Scientist: A tryptophan on one of the target's helices stands out at this site, with several binder residues gathered around it. The target is a Fis family transcriptional regulator from Burkholderiaceae, and the binder is a nanobody.

Target: MSLEYHLMLEALRTGHGDGRMASRLVEILFLAEFLHEAGYGDGDPERFEQIEAALARCSQRGNTTGDWHITDDDDHVRVAQLLTVHDQQLACAPLQAVAFATERLWQLVAKTAVTGALIQKAA

Starting binder: QVQLVESGGGLVQAGGSLRLSCAASGFTFSNYGMAWFRRAPGKEREFVAAIDASGGNTYYTDSVKGRFTISRDHAKNTVSLQMNSLRPEDTAVYYCARDSSEDGTVLPADLDYWGQGTRVTVSA

Predicted structure:
Amino acid sequence: MSLEYHLMLEALRTGHGDGRMASRLVEILFLAEFLHEAGYGDGDPERFEQIEAALARCSQRGNTTGDWHITDDDDHVRVAQLLTVHDQQLACAPLQAVAFATERLWQLVAKTAVTGALIQKAA
Amino acid sequence: QVQLVESGGGLVQAGGSLRLSCAASGFTFSNYGMAWFRRAPGKEREFVAAIDASGGNTYYTDSVKGRFTISRDHAKNTVSLQMNSLRPEDTAVYYCARDSSEDGTVLPADLDYWGQGTRVTVSA
Repeated sequence: MSLEYHLMLEALRTGHGDGRMASRLVEILFLAEFLHEAGYGDGDPERFEQIEAALARCSQRGNTTGDWHITDDDDHVRVAQLLTVHDQQLACAPLQAVAFATERLWQLVAKTAVTGALIQKAA
Repeated sequence: QVQLVESGGGLVQAGGSLRLSCAASGFTFSNYGMAWFRRAPGKEREFVAAIDASGGNTYYTDSVKGRFTISRDHAKNTVSLQMNSLRPEDTAVYYCARDSSEDGTVLPADLDYWGQGTRVTVSA
């Protein structure tokens, strides 16, 4: 279980989070999608779209106001579901599959500012 | 107190080689992933290479694959970047960074400590 990520979500839920925590959860979303595409975990595309929308709402508020609070209970539930799916993926996926998903994430960041676009505007 | 100190930069002709080193102190080096980034004049920092805490997994941006090698030495608390077949477009200040995660992974969003950088100039 990834205690660190669950604590980040709780910080965002209680108004004590920041853009770095939101950015890390966006990375977990991409990793979870990549691992699901590789055949691991119980996620589905519609659920991932809902999670992406929840994190986009959090990031938009954080970037425009400095407040990274997840205020909507449904958004909190969606991000908690992401962490549950990702915990399942880490329990069942071989290390090579996780490394490959991690490589895809680094390549995405190298080619675009996707994670940075959700977070970098806070500076 | 966490410190990252880069060294090994300099002026080199195209096609040449340099080895960058990053000396780490003030934390348990073997628990943390590490990365190299670079910044060319007038540009944003860009990813170059990353290595997880064990050294078992390495990642590279496409433009340096096959030319650059990231490695780490847990006895010396250093991460290194061997740069071969250097090109003028590799000219930049190179920065060492530490991943904030305690689980030994290396991911891009939360690099929490950065060195001061070492300058690499590749002449045509």

How do they meet?

Colleague: Every structure and outcome here is computed, and none is measured. Numbering runs sequentially along each chain, with no antibody scheme. That tryptophan, target Trp106, lies against binder Phe37 and Phe47 in the framework, Ala50 and Tyr59 in CDR2, and Pro108 in CDR3. Binder Asp99 forms a salt bridge with target Arg24, and binder Asp110 with target Arg20 and Arg24. Each variant is compared with the parent, the best design so far.

Scientist: Could E102D/D110A give the binder a tighter hold on the target?

Colleague: Yes, a tighter hold is predicted, and this becomes the parent. In CDR3, position 102 has no steady contact before or after. Binder Ala110 gives up both salt bridges and rests against target Arg24, which also gains a hydrogen bond from binder Ser101 and contact with binder Ala109. A small neutral residue may let the loop settle around the arginine, though neither change can be credited alone.

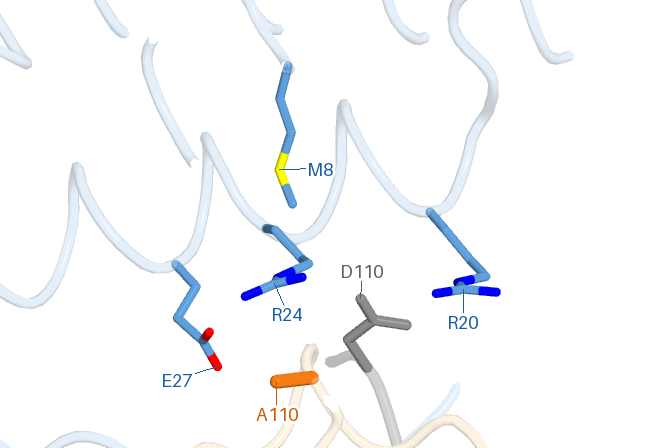
D110A near target Arg20, Arg24 and Glu27, with the old side chain gray, the new one orange and target residues blue. In every panel, a dashed line is a polar contact in that particular model; the text counts only contacts that most of the models share.

Scientist: Can the Y59L/A110S variant out-bind the parent?

Colleague: No, it is predicted to fall far short. In the parent, binder Tyr59 lies across target Thr102, Glu103 and Trp106, and binder Ala110 meets target Arg24. The variant cannot be placed reliably, so its contacts are unknown. Losing the aromatic ring, adding a hydroxyl at 110, or both could be responsible.

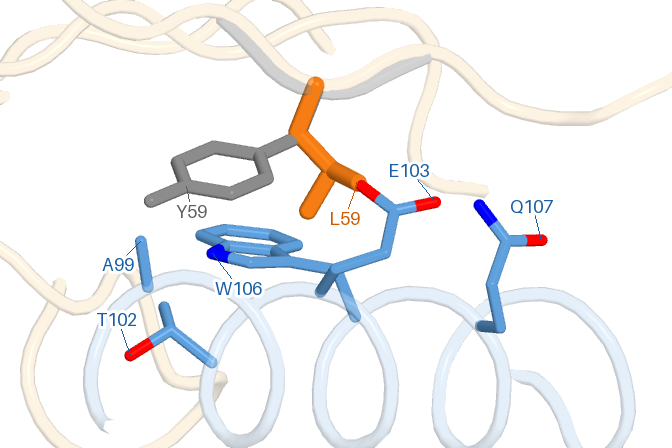
Y59L overlaid on the parent's pose, near target Thr102, Glu103 and Trp106.

Scientist: Tell me whether S101W/P108H affects how the binder binds.

Colleague: It seems to: predicted binding weakens greatly. In the parent's CDR3, Ser101 hydrogen-bonds to target Glu4 and Arg24, while Pro108 nestles against target Leu105, Trp106 and Val109. No dependable arrangement emerges for the variant. Both replacements are bulkier, and either might disturb the loop's fit.

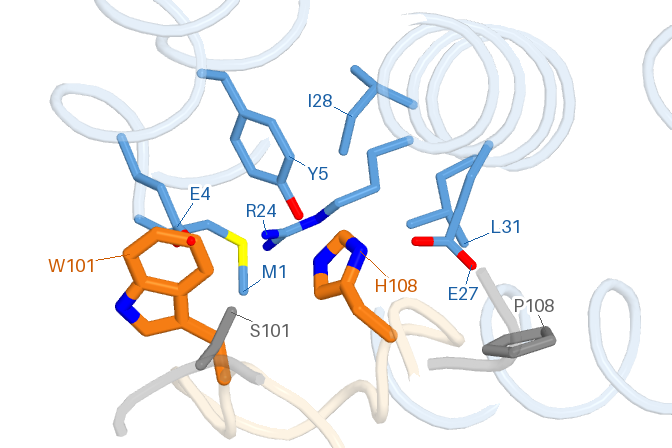
S101W/P108H overlaid on the parent's pose, near target Glu4, Arg24 and Glu27.

Scientist: If we introduce A50M, should we expect the binder to improve?

Colleague: No, expect a steep decline. Binder Ala50 touches target Trp106 with a side chain that is only a methyl group. With methionine, the binder's placement becomes uncertain. The longer chain probably takes up room that the tryptophan needs.

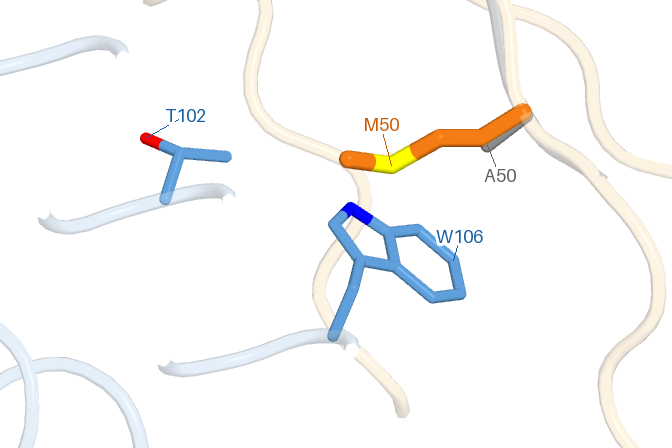
A50M overlaid on the parent's pose, beside target Thr102 and Trp106.

Scientist: Pick the word for the A109S/A110D variant's binding: stronger or weaker?

Colleague: Weaker, by prediction. Binder Ala109 touches target Ser23, Arg24 and Glu27, with a backbone hydrogen bond to that glutamate. Serine adds another hydrogen bond to it but loses the arginine contact. Binder Asp110 regains a salt bridge to target Arg24, while binder Ser101 loses its bond there. Added polar contacts may not repay the cost of shedding water, though the two changes cannot be separated.

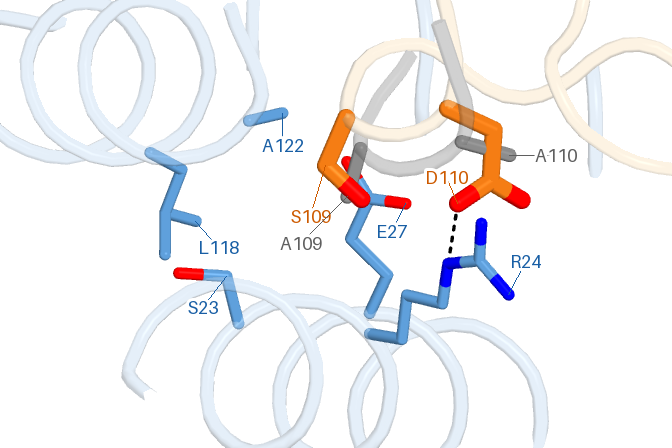
A109S/A110D beside target Ser23, Arg24 and Glu27.

Scientist: Could T105F/A110D tighten the binder's hold?

Colleague: No, the modelled hold is far looser. Binder Thr105 in CDR3 has no lasting target contact, and binder Ala110 rests on target Arg24. The variant gives no trustworthy complex to inspect. The starting design accommodates aspartate at 110, which casts some suspicion on the phenylalanine without isolating it.

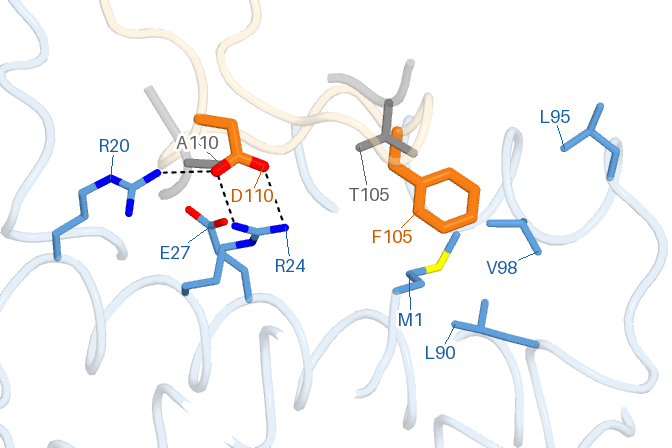
T105F/A110D with target Arg20, Arg24, Leu90 and Leu95.

Scientist: Can the P108Y variant out-bind the parent?

Colleague: No, its predicted binding is far poorer. Binder Pro108 fits against the nonpolar patch of target Leu105, Trp106 and Val109, and tyrosine leaves the docking unresolved. Proline is compact and also restricts the backbone, so replacing it plausibly costs both fit and loop shape.

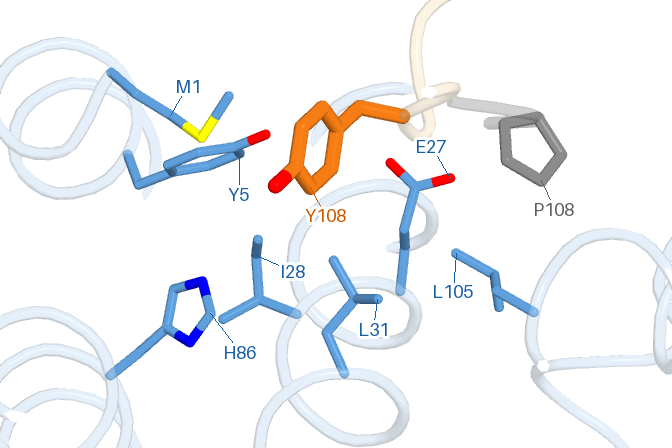
P108Y overlaid on the parent's pose, near target Glu27, Leu31 and Leu105.

Scientist: Tell me whether Y59L alone affects binding.

Colleague: It seems to: computed binding weakens sharply, so this change is damaging even without A110S. The new contacts cannot be read with confidence. Leucine remains hydrophobic, but probably cannot replace the broad, flat ring that binder Tyr59 lays over target Thr102, Glu103 and Trp106.

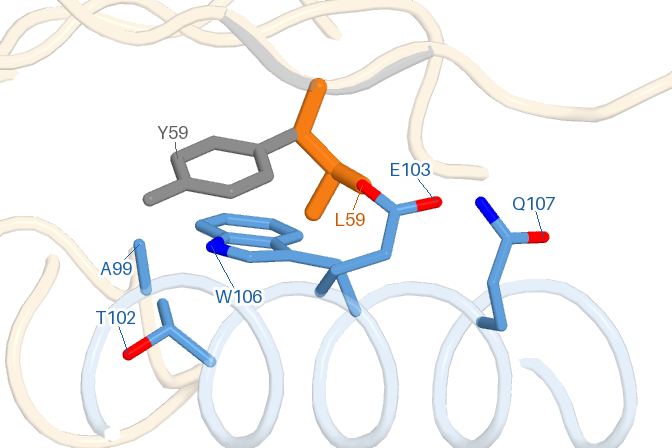
Y59L overlaid on the parent's pose, beside target Glu103, Trp106 and Gln107.

Scientist: If we introduce V106H/L107M, should we expect an improvement?

Colleague: No, expect a large decline. In the parent's CDR3, Val106 makes a backbone hydrogen bond to target Trp106, and its neighbour Leu107 leans on target Glu27 and Leu31. The variant finds no convincing position. Both changes replace branched aliphatic side chains, and either could unsettle this stretch.

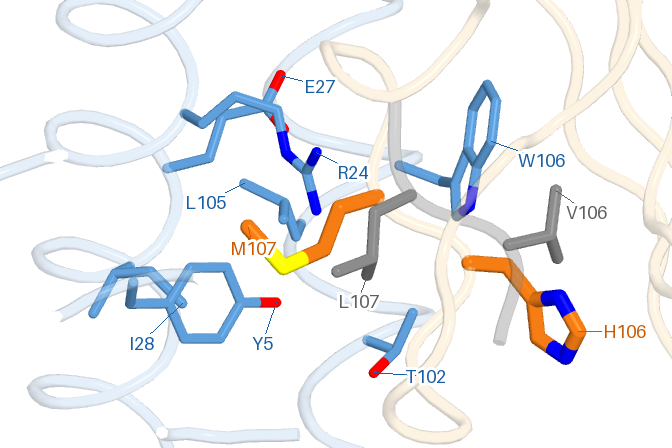
V106H/L107M with target Glu27, Leu105 and Trp106.

Scientist: Could V106E give the binder a tighter hold?

Colleague: No, a much looser one is predicted. It is unclear where the variant sits, or whether the bond to target Trp106 survives. Even a backbone bond can depend on the side chain: valine favors an extended backbone, which a flexible, charged glutamate may support less well.

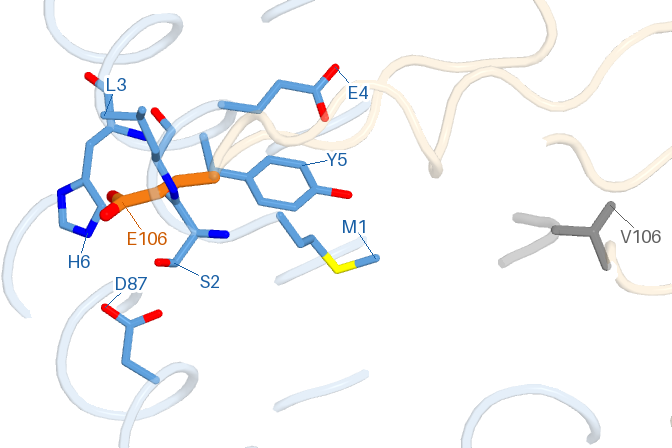
V106E overlaid on the parent's pose, near target Glu4, Tyr5 and Asp87.

Scientist: Can the P108S/A109S variant out-bind the parent?

Colleague: No, it falls far behind in the prediction. Binder Pro108 and Ala109 normally span two target helices, one bearing Trp106 and the other Glu27. With two serines, no reliable interface emerges. They add polarity and flexibility with little bulk, so crowding seems not to be the only way to disrupt this segment.

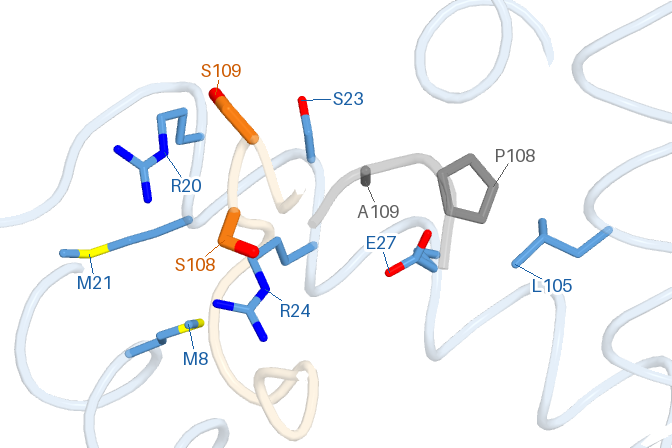
P108S/A109S overlaid on the parent's pose, near target Ser23, Glu27 and Leu105.

Scientist: Tell me whether T105G affects how the binder binds.

Colleague: It seems to: predicted binding improves, and this becomes the parent. Neither threonine nor glycine holds a steady target contact, and binder Ser101 loses its hydrogen bond to target Arg24, so the contacts don't explain the gain. Glycine may permit a more comfortable turn in CDR3. That serine bond also appears dispensable.

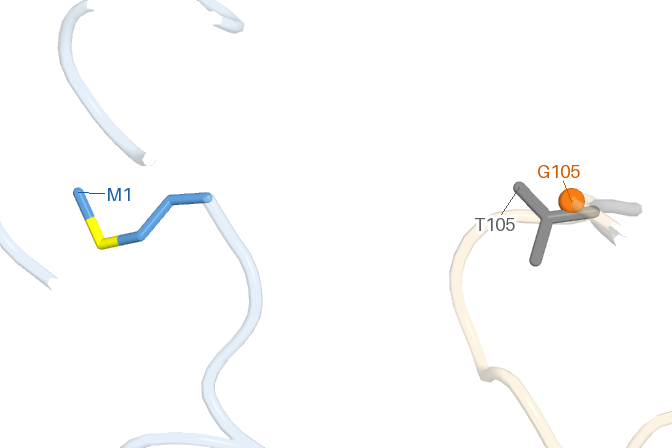
T105G with target Met1.

Scientist: If we introduce S100N/L107K, should we expect the binder to improve?

Colleague: No, expect a severe decline. Binder Ser100 in CDR3 only grazes target Glu4 and Arg24, whereas binder Leu107 sits against target Glu27 and Leu31. Lysine might seem a partner for that glutamate, but the variant has no well-defined placement. A charge beside the target's leucine could be costly, and the asparagine may contribute too.

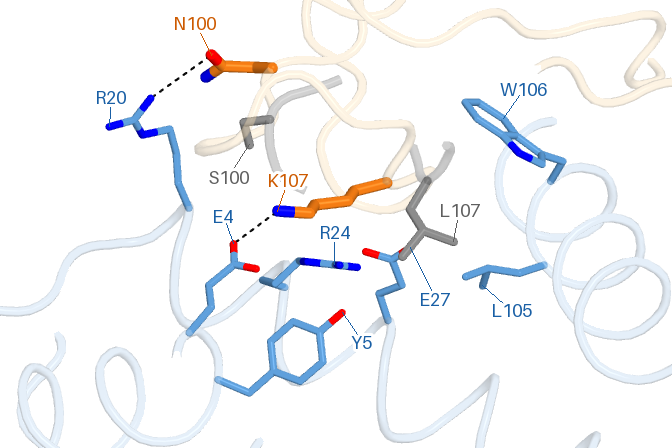
S100N/L107K with target Glu4, Arg24 and Glu27.

Scientist: Which word fits the A109E variant's binding: stronger or weaker?

Colleague: Weaker, by a wide predicted margin. Binder Ala109 is tucked among target Ser23, Arg24 and Glu27. Glutamate could in principle pair with the arginine, yet no credible complex results. It may be too large for the space, and would also bring negative charge toward target Glu27.

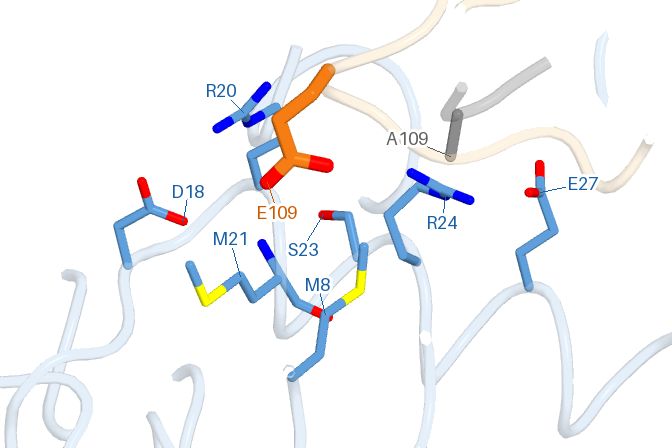
A109E overlaid on the parent's pose, near target Ser23, Arg24 and Glu27.

Scientist: Could A109R give it a tighter hold?

Colleague: No, the computed hold is far looser, and the binder's position is again uncertain. Since both charges fail, size is the likelier common problem. Alanine probably lets the binder's backbone come close enough to hydrogen-bond with target Glu27.

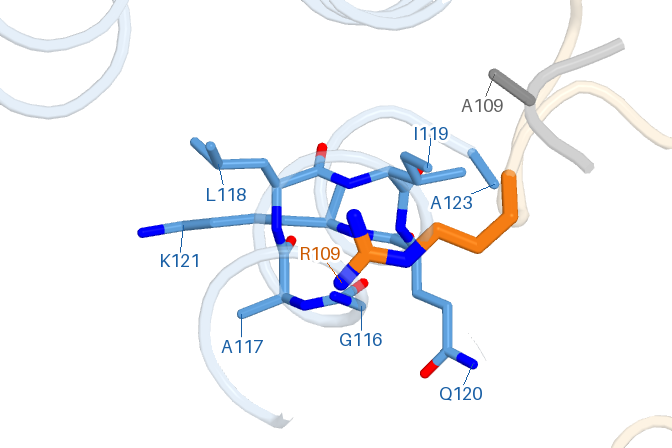
A109R overlaid on the parent's pose, near target Leu118, Ile119 and Lys121.

Scientist: Can the L107I variant out-bind the parent?

Colleague: No, it is predicted to fall far short. Binder Leu107 contacts target Glu27 and Leu31, while isoleucine yields no dependable arrangement. The two have the same size, but isoleucine branches nearer the backbone. That suggests this position needs a particular shape as well as hydrophobicity.

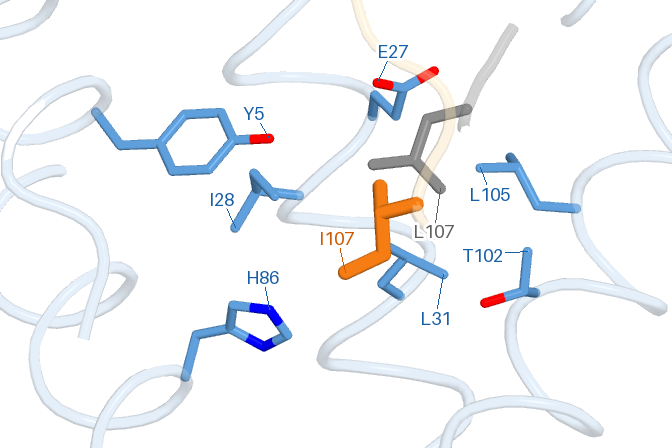
L107I overlaid on the parent's pose, near target Glu27, Ile28 and Leu31.

Scientist: Tell me whether D99S affects binding.

Colleague: It seems to: modelled binding improves, and the change is carried forward. Binder Asp99 in CDR3 pairs with target Arg24 in the starting design, but has no persistent target contact in the parent. Serine has none either, so the contacts offer no explanation. Removing a charge that no longer has a target partner may ease the loop's fit.

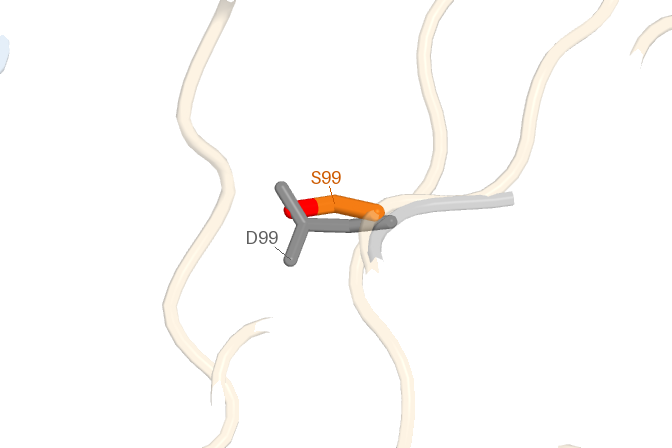
D99S, with no target residue close enough to draw.

Scientist: If we introduce V106K, should we expect an improvement?

Colleague: No, expect a large decline. The binder shifts, and its Lys106 only brushes target Thr102 and Trp106, without valine's backbone hydrogen bond. Binder Asp102 gains salt bridges to target Arg20 and Arg24, but loses its backbone bond and close contact with target Glu4. Binder Leu107 also leaves target Glu27. The new charge pairs apparently cannot compensate for the lost fit.

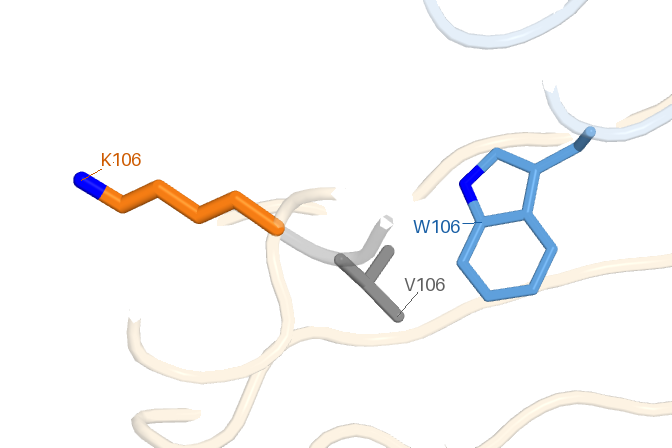
V106K beside target Trp106.

Scientist: Which design comes out best overall?

Colleague: The one carrying D99S/E102D/T105G/D110A. It is predicted to bind far better than the start, with a confidently modelled interface.

Final binder: QVQLVESGGGLVQAGGSLRLSCAASGFTFSNYGMAWFRRAPGKEREFVAAIDASGGNTYYTDSVKGRFTISRDHAKNTVSLQMNSLRPEDTAVYYCARSSSDDGGVLPAALDYWGQGTRVTVSA

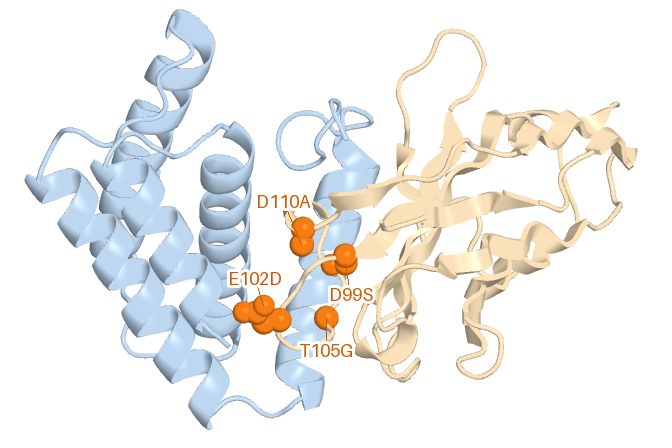
The whole final complex, with the target pale blue, the binder pale orange and side chains that differ from the start as orange spheres.

Scientist: So what does this target want from a binder?

Colleague: The predictions favor a close enclosure for target Trp106, built from the binder's aromatic Phe37, Phe47 and Tyr59, small Ala50 and compact Pro108. Beside it, binder Tyr60 makes a backbone hydrogen bond to target Gln107, binder Lys65 pairs with target Glu103, and binder Phe37 and Trp114 meet target Ile119, although no variant probes these framework residues.

In the binder's CDR3, they favor keeping Val106, Leu107, Pro108 and Ala109, a nonpolar stretch that makes backbone hydrogen bonds to target Trp106 and Glu27 and touches target Leu31 and Leu118. Around it they favor small, uncharged binder residues: Ser99, Gly105 and Ala110. That alanine arrives together with binder Asp102, which ends up making a backbone bond to target Glu4 despite their like charges.

They argue against bulk at binder positions 50 and 109, losing the ring at 59 or the proline at 108, altered branching at 107, and charges within 106 to 109. Although the target offers charged partners, close fit appears to matter more here than added salt bridges.